# Minibinder variants against an Enterobacteriaceae prophage protein

The site on this prophage protein from Enterobacteriaceae poses a problem of mixed chemistry. Its helices present a long nonpolar surface, where small alanines lie among leucines and isoleucines, bordered by glutamines, charged residues and aromatic rings. A helical minibinder has to cover that uneven surface while accommodating the polar groups around it.

Target sequence: MSQLQLIDATRQVEQAQAVLSMWVERTPQCPNPELTRLIGSILTLLHGVPEAMSEAESQLADYVMRDYRENKA

Starting binder sequence: SIKRTFRRLLERLKYVVKEILKLLKKFGYDSPEYVETLEDLIDQAQSVIDQVDSASDSKPSMMSIVNSIMSFVKSFAKFLIKLIIDLA

The binder meets the target mainly through helices 1 and 3. All structures and effects described here come from computational prediction, and none has been confirmed by experiment. Each variant is built on and compared with the baseline, meaning the best design so far.

1. F6Y/A88E is predicted to weaken binding. On helix 1, tyrosine rests against the target's Ala56 as phenylalanine did, with no partner evident for its hydroxyl. At the binder's C terminus, alanine lay against the target's Trp23, whereas glutamate hardly reaches it. Both mutations add polarity beside nonpolar groups, and either could be responsible.

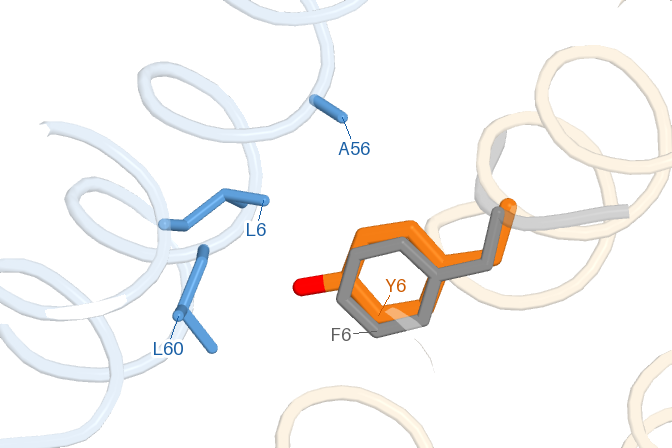
F6Y beside the target's Leu6, Ala56 and Leu60, with the old side chain in gray, the new one in orange and target residues in blue. Throughout, dashed lines are the polar contacts of just the one model drawn; only those that persist from model to model count as bonds in the text.

2. With T5Q/F6V/I81Y, predicted binding is reduced. The binder's Thr5 touched the target's Glu55, Ala56 and Gln59, but glutamine keeps only Gln59, and position 6 trades the target's Ala56 for Leu60. The salt bridge from binder Arg8 to target Glu55 also disappears. Tyr81 adds hydrogen bonds to the target backbone at Gln12 and Ala16, which apparently do not offset the losses along helix 1.

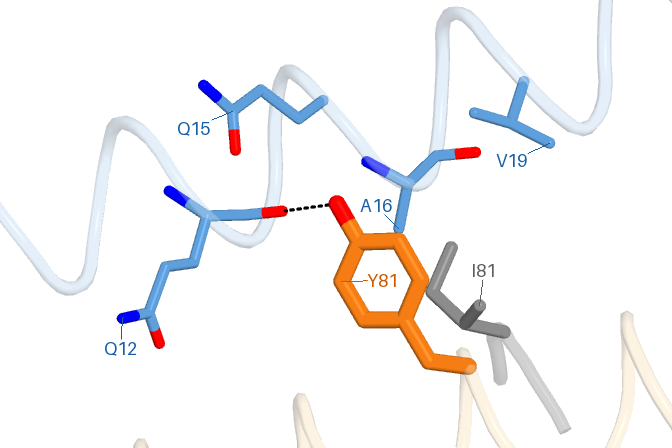
I81Y with the target's Gln12, Gln15, Ala16 and Val19.

3. L80V/A88S is predicted to stabilize the complex and becomes the baseline. On helix 3, Val80 retains the target's Ala16 and exchanges Leu46 for Leu20, so its surroundings stay nonpolar. Ser88 turns a packing contact with the target's Trp23 into a hydrogen bond, and binder Lys74 gains a salt bridge to target Asp8. The new polar pairings may help, but neither mutation is tested alone.

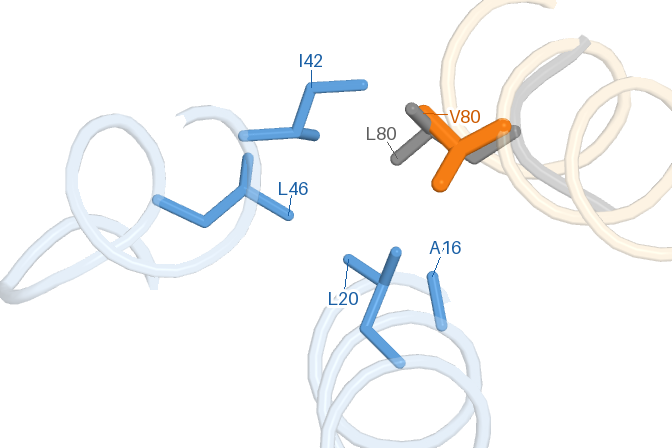
L80V among the target's Ala16, Leu20, Ile42 and Leu46.

4. V80E has a negative predicted effect. Glutamate still touches the target's Ala16 but loses Leu20. Along the same helix, binder Lys74 and Ala77 leave the target's Gln12, and the salt bridge to its Asp8 breaks. The likely cause is the cost of stripping water from a carboxylate to place it among hydrocarbon side chains.

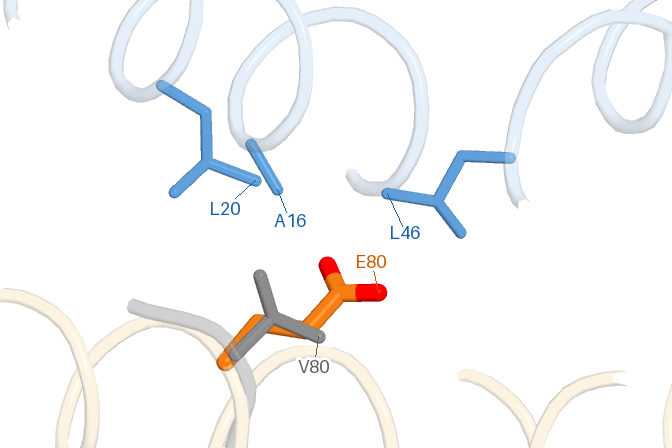
V80E with the target's Ala16, Leu20 and Leu46.

5. N67S leaves predicted binding unchanged and is not kept. Asparagine and serine at this helix 3 position each only graze the target's Gln5. Exchanging one small polar side chain for another at the margin seems to alter little.

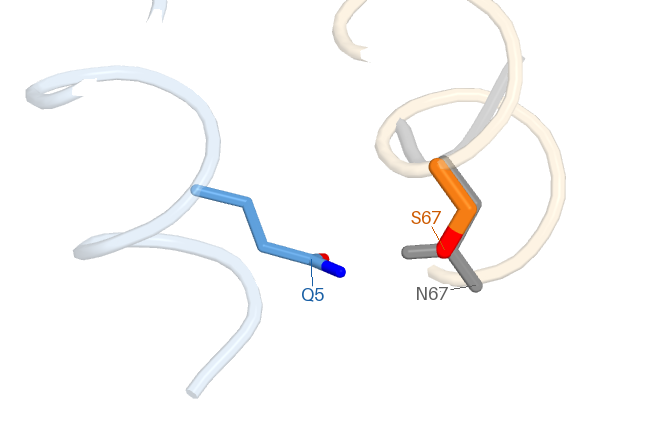
N67S near the target's Gln5.

6. L9E/V80E/I84M is predicted to destabilize the complex severely. In the baseline, binder Leu9 covers the target's Ala52 and Met53, Val80 covers its Ala16 and Leu20, and Ile84 covers its Val19, Leu20 and Trp23. The variant cannot be placed reliably on the target, so its contacts are unknown. Charges at two nonpolar positions are a plausible cause, although only V80E has been examined separately.

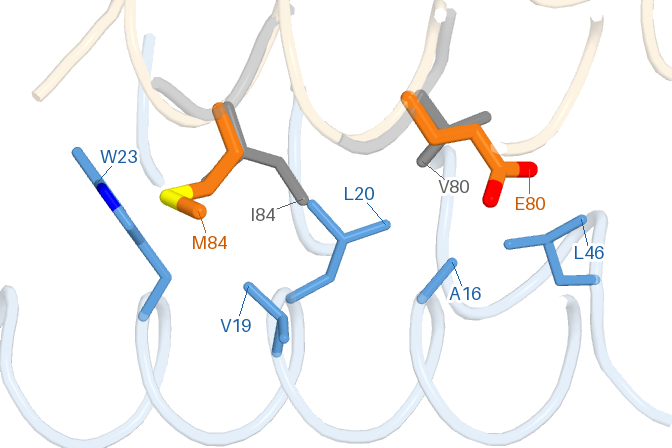
I84M and V80E with the target's Ala16, Val19, Leu20, Trp23 and Leu46.

7. Q44K/M62I/N67S is predicted to bind about as well as the baseline, which stays in place. Position 44, on helix 2, makes no lasting contact with the target in either form, and position 67 remains at the fringe of the target's Gln5. Ile62 lies against the target's Tyr63 as methionine did, suggesting that either aliphatic side chain can serve this ring.

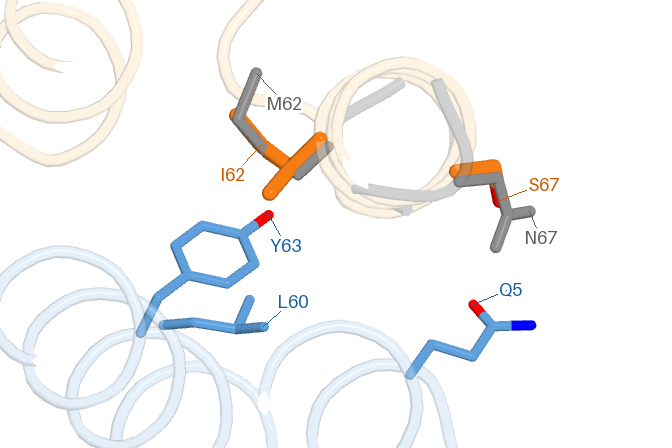
M62I and N67S with the target's Gln5, Leu60 and Tyr63.

8. For F27K/M62D/K74Y, predicted binding is greatly reduced. The binder's Phe27 spread over the target's Glu34, Arg37 and Leu38. Lysine forms a salt bridge with Glu34, but gives up that packing and brings a positive charge close to Arg37. Asp62 loses contact with the target's Tyr63, and Tyr74 keeps the target's Gln12 without the salt bridge to Asp8. Lost nonpolar coverage at positions 27 and 62 may explain much of the decline, though the effects cannot be separated.

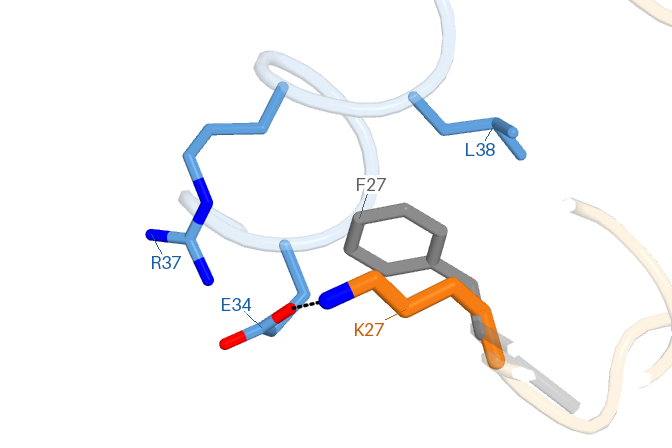
F27K beside the target's Glu34, Arg37 and Leu38.

9. K59L is predicted to bind worse. Lys59, at the start of helix 3, makes a backbone hydrogen bond to the target's Tyr63. With leucine, this gives way to packing against the target's Tyr63 and Asp67. Leucine has the same backbone groups, so the lost bond suggests a local shift, and a hydrocarbon is probably a poorer neighbor than lysine for an aspartate.

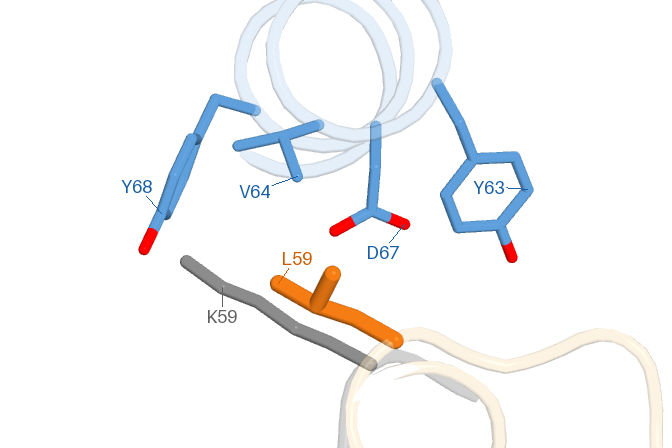
K59L with the target's Tyr63, Val64, Asp67 and Tyr68.

10. The predicted effect of F6W/I81V is strongly negative. Trp6 keeps the target's Ala56 and adds Leu60, while Val81 touches the target's Ala16 as isoleucine did. Elsewhere, hydrogen bonds are lost from binder Ser58 to target Tyr63 and from binder Ser88 to target Trp23. The bulky indole may change how the binder sits, but the local contacts do not explain so large an effect.

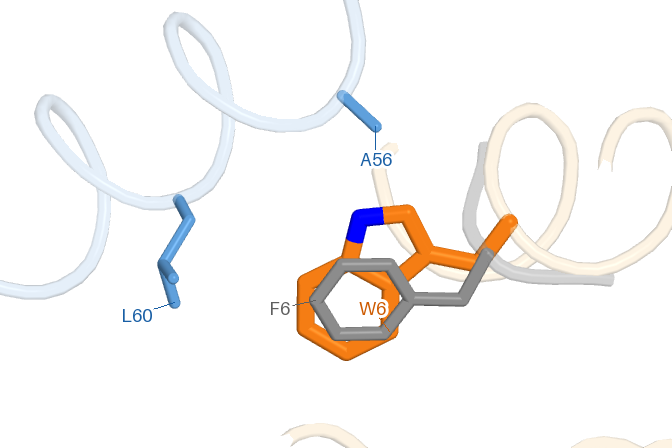
F6W beside the target's Ala56 and Leu60.

11. Y29I/M62F/I81L is predicted to weaken binding. Tyr29, in the loop after helix 1, covered the target's Leu35 and Leu38, whereas isoleucine only brushes Leu38. Leu81 loses contact with the target's Ala16. Phe62 still meets the target's Tyr63, but that residue loses its packing with binder Ile2 and its hydrogen bonds to the backbone of binder Asp57 and Ser58. All the new side chains are hydrophobic, which points to shape as the difficulty.

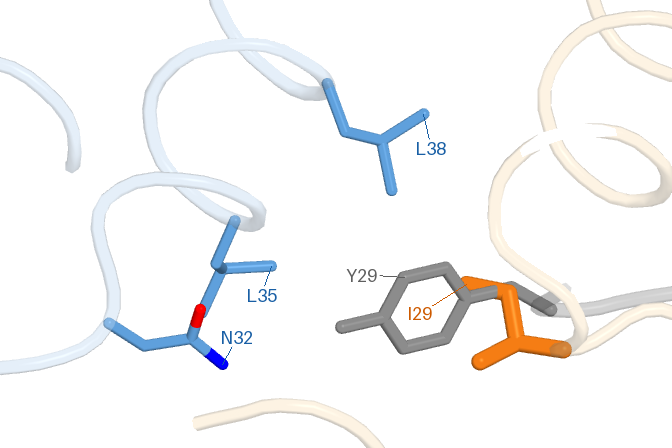
Y29I with the target's Asn32, Leu35 and Leu38.

12. With I2L/K74R, predicted binding is unchanged, and the baseline stands. Leu2 occupies isoleucine's place against the target's Gln59, Leu60 and Tyr63. Arg74 loses the salt bridge to the target's Asp8 and scarcely meets Gln12, suggesting that this ion pair is dispensable.

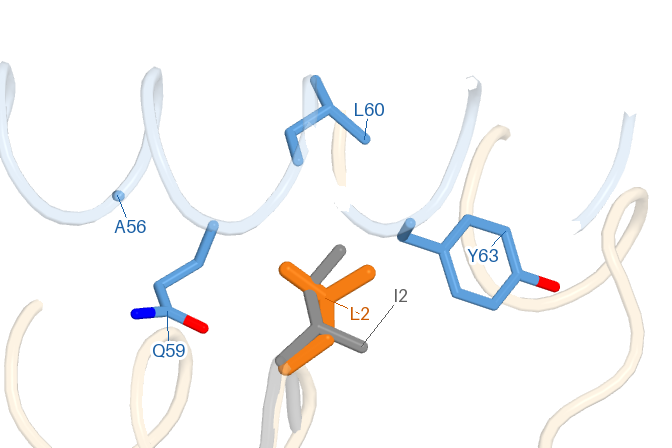
I2L with the target's Ala56, Gln59, Leu60 and Tyr63.

13. V16I/V80L/I84A is predicted to strengthen binding and is carried forward. Ile16 sets a larger side chain against the target's Leu45, and the restored Leu80 reaches the target's Leu46 again in place of Leu20. Ala84 gives up packing against the target's Val19, Leu20 and Trp23, but its backbone forms a hydrogen bond to Trp23 as the bond from binder Ser88 is lost. Binder Leu13 also gains contact with target Val49. Redistributing bulk may seat the helices better, though no single mutation can be credited.

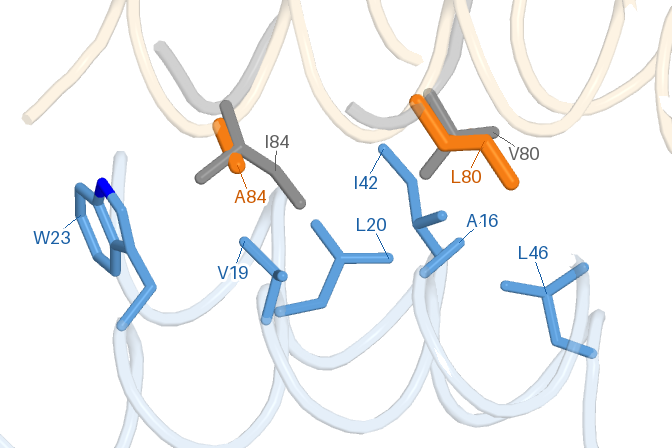
I84A and V80L among the target's Ala16, Val19, Leu20, Trp23, Ile42 and Leu46.

14. M70V improves predicted binding and joins the baseline. Methionine at this helix 3 position touched the target's Gln5, and valine engages both Gln5 and Leu6. The salt bridge from binder Arg8 to target Glu55, absent from the previous baseline, returns, and binder Met63 meets target Tyr63. A compact, branched side chain probably fits here more readily than a long, flexible one.

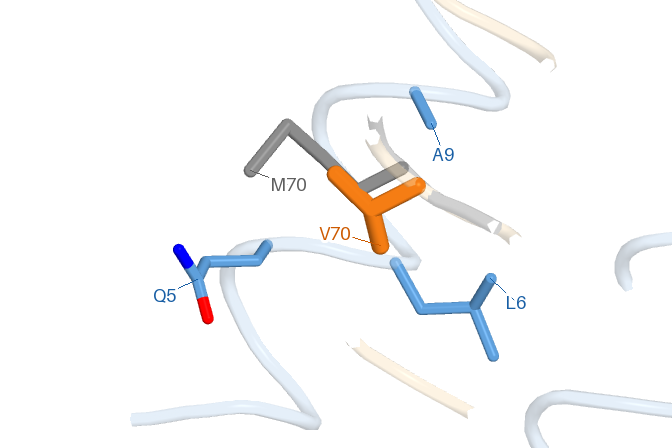
M70V beside the target's Gln5, Leu6 and Ala9.

15. I2L/Y29V/V66I has a neutral predicted effect and is not adopted. Leu2 again preserves the contacts of isoleucine. Val29 only skims the target's Leu35 and Leu38, and Ile66 keeps the target's Leu60 while losing Ser2. Close packing from the binder's loop at position 29 therefore appears optional in this setting.

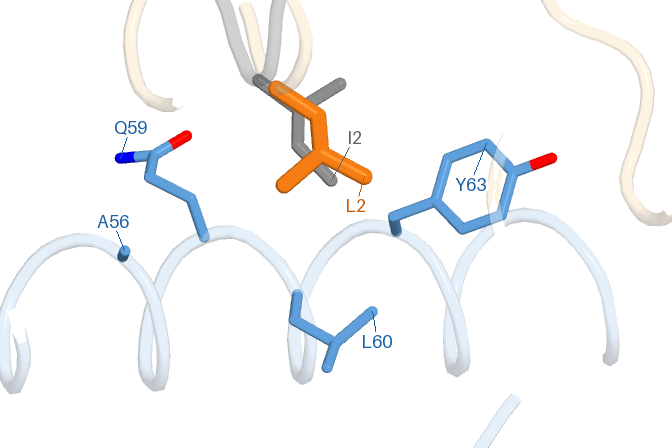
I2L beside the target's Ala56, Gln59, Leu60 and Tyr63.

16. L83Y leaves predicted binding about the same, so leucine stays. Leu83 on helix 3 makes only glancing contact with the target's Ile42, while tyrosine extends onto its Leu38 and Ile39. The contacts do not show why this added coverage brings no benefit.

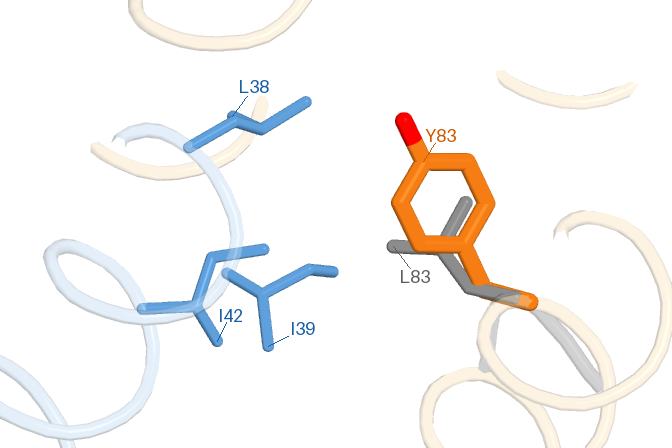
L83Y with the target's Leu38, Ile39 and Ile42.

17. F6L/Y29I/L87Y is predicted to destabilize the complex. Leucine at binder position 6 hardly reaches the target's Ala56, and Ile29 retains the target's Leu38 but loses Leu35. Tyr87 stays against the target's Leu35 and adds a backbone hydrogen bond to Trp23. Since a small residue at position 29 is tolerated in variant 15, suspicion falls more on positions 6 and 87, without settling between them.

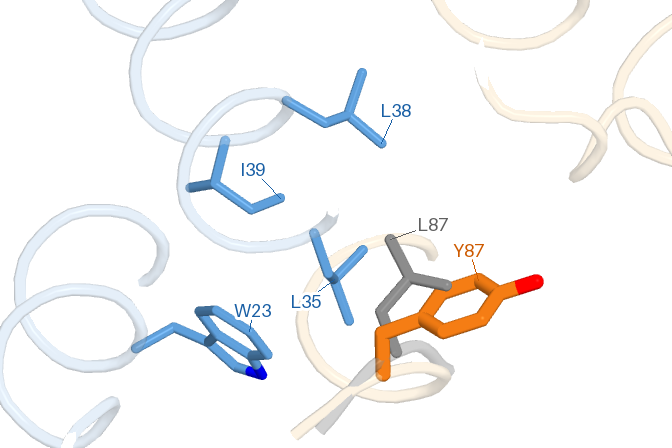
L87Y with the target's Trp23, Leu35, Leu38 and Ile39.

18. K74N/A84M is predicted to bind neither better nor worse and is not retained. Asn74 loses the salt bridge to the target's Asp8 and most of the contact with its Ala9 and Gln12. Met84 replaces the backbone hydrogen bond with packing against the target's Val19, Leu20, Trp23 and Ile39. A loss and a gain may cancel, or both changes may matter little.

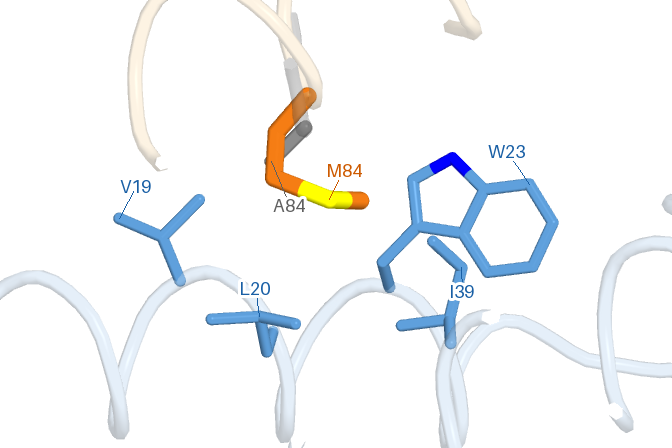
A84M among the target's Val19, Leu20, Trp23 and Ile39.

19. With Y29F/L83F/S88A, predicted binding is unchanged, as is the baseline. Phe29 covers the target's Leu35 and Leu38 as tyrosine did, and Ala88, like serine in this baseline, only grazes the target's Trp23, so neither hydroxyl seems necessary. Phe83 spreads over the target's Leu38, Ile39 and Ile42, but a ring here again brings no evident advantage.

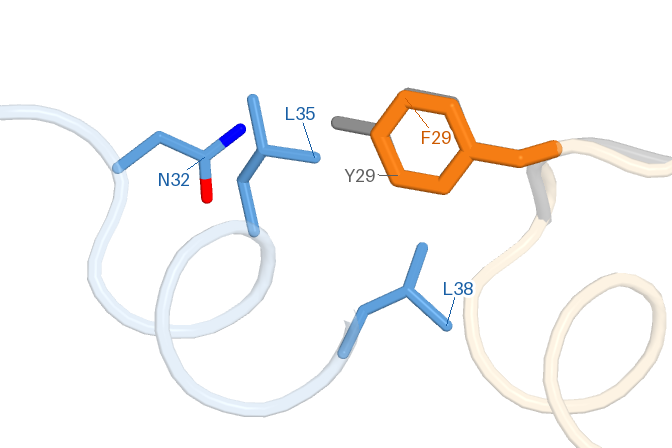
Y29F with the target's Asn32, Leu35 and Leu38.

The best design overall is variant 14, which is predicted to bind far better than the start. It carries V16I/M70V/I84A/A88S, with position 80 back at its original leucine.

Final binder sequence: SIKRTFRRLLERLKYIVKEILKLLKKFGYDSPEYVETLEDLIDQAQSVIDQVDSASDSKPSMMSIVNSIVSFVKSFAKFLIKLAIDLS

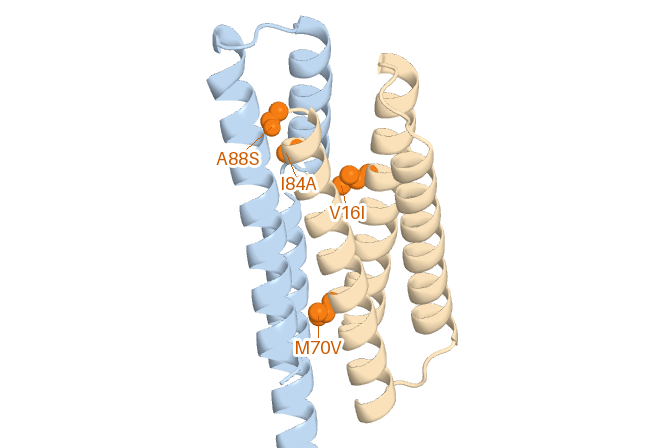
The final complex, with the target in pale blue, the binder in pale orange and the side chains that differ from the start as orange spheres.

The predictions favor a continuous nonpolar face on binder helices 1 and 3, with side chains sized to fit. On helix 1, Phe6 meets the target's Ala56, Leu9 its Ala52 and Met53, Ile16 its Leu45, and Phe27 the surface around its Leu38. On helix 3, the favored residues are a compact valine at 70, an aliphatic side chain at 80 and, alongside Ile16 and Leu80, alanine at 84. Around the target's Tyr63, they favor methionine or isoleucine at binder position 62, backbone hydrogen bonds from positions 57 to 59, and Lys59, which pairs with the target's Asp67 in the final model.

Binder positions 2, 67, 74 and 83 accept some substitution, and extra contacts alone do not ensure better predicted binding. The clearest things to avoid are glutamate at 80 and leucine at 59, each tested alone. The predictions also disfavor charges at 9, 27 and 62 and replacements of Phe6 or Ile81, although that evidence comes entirely from variants with several mutations.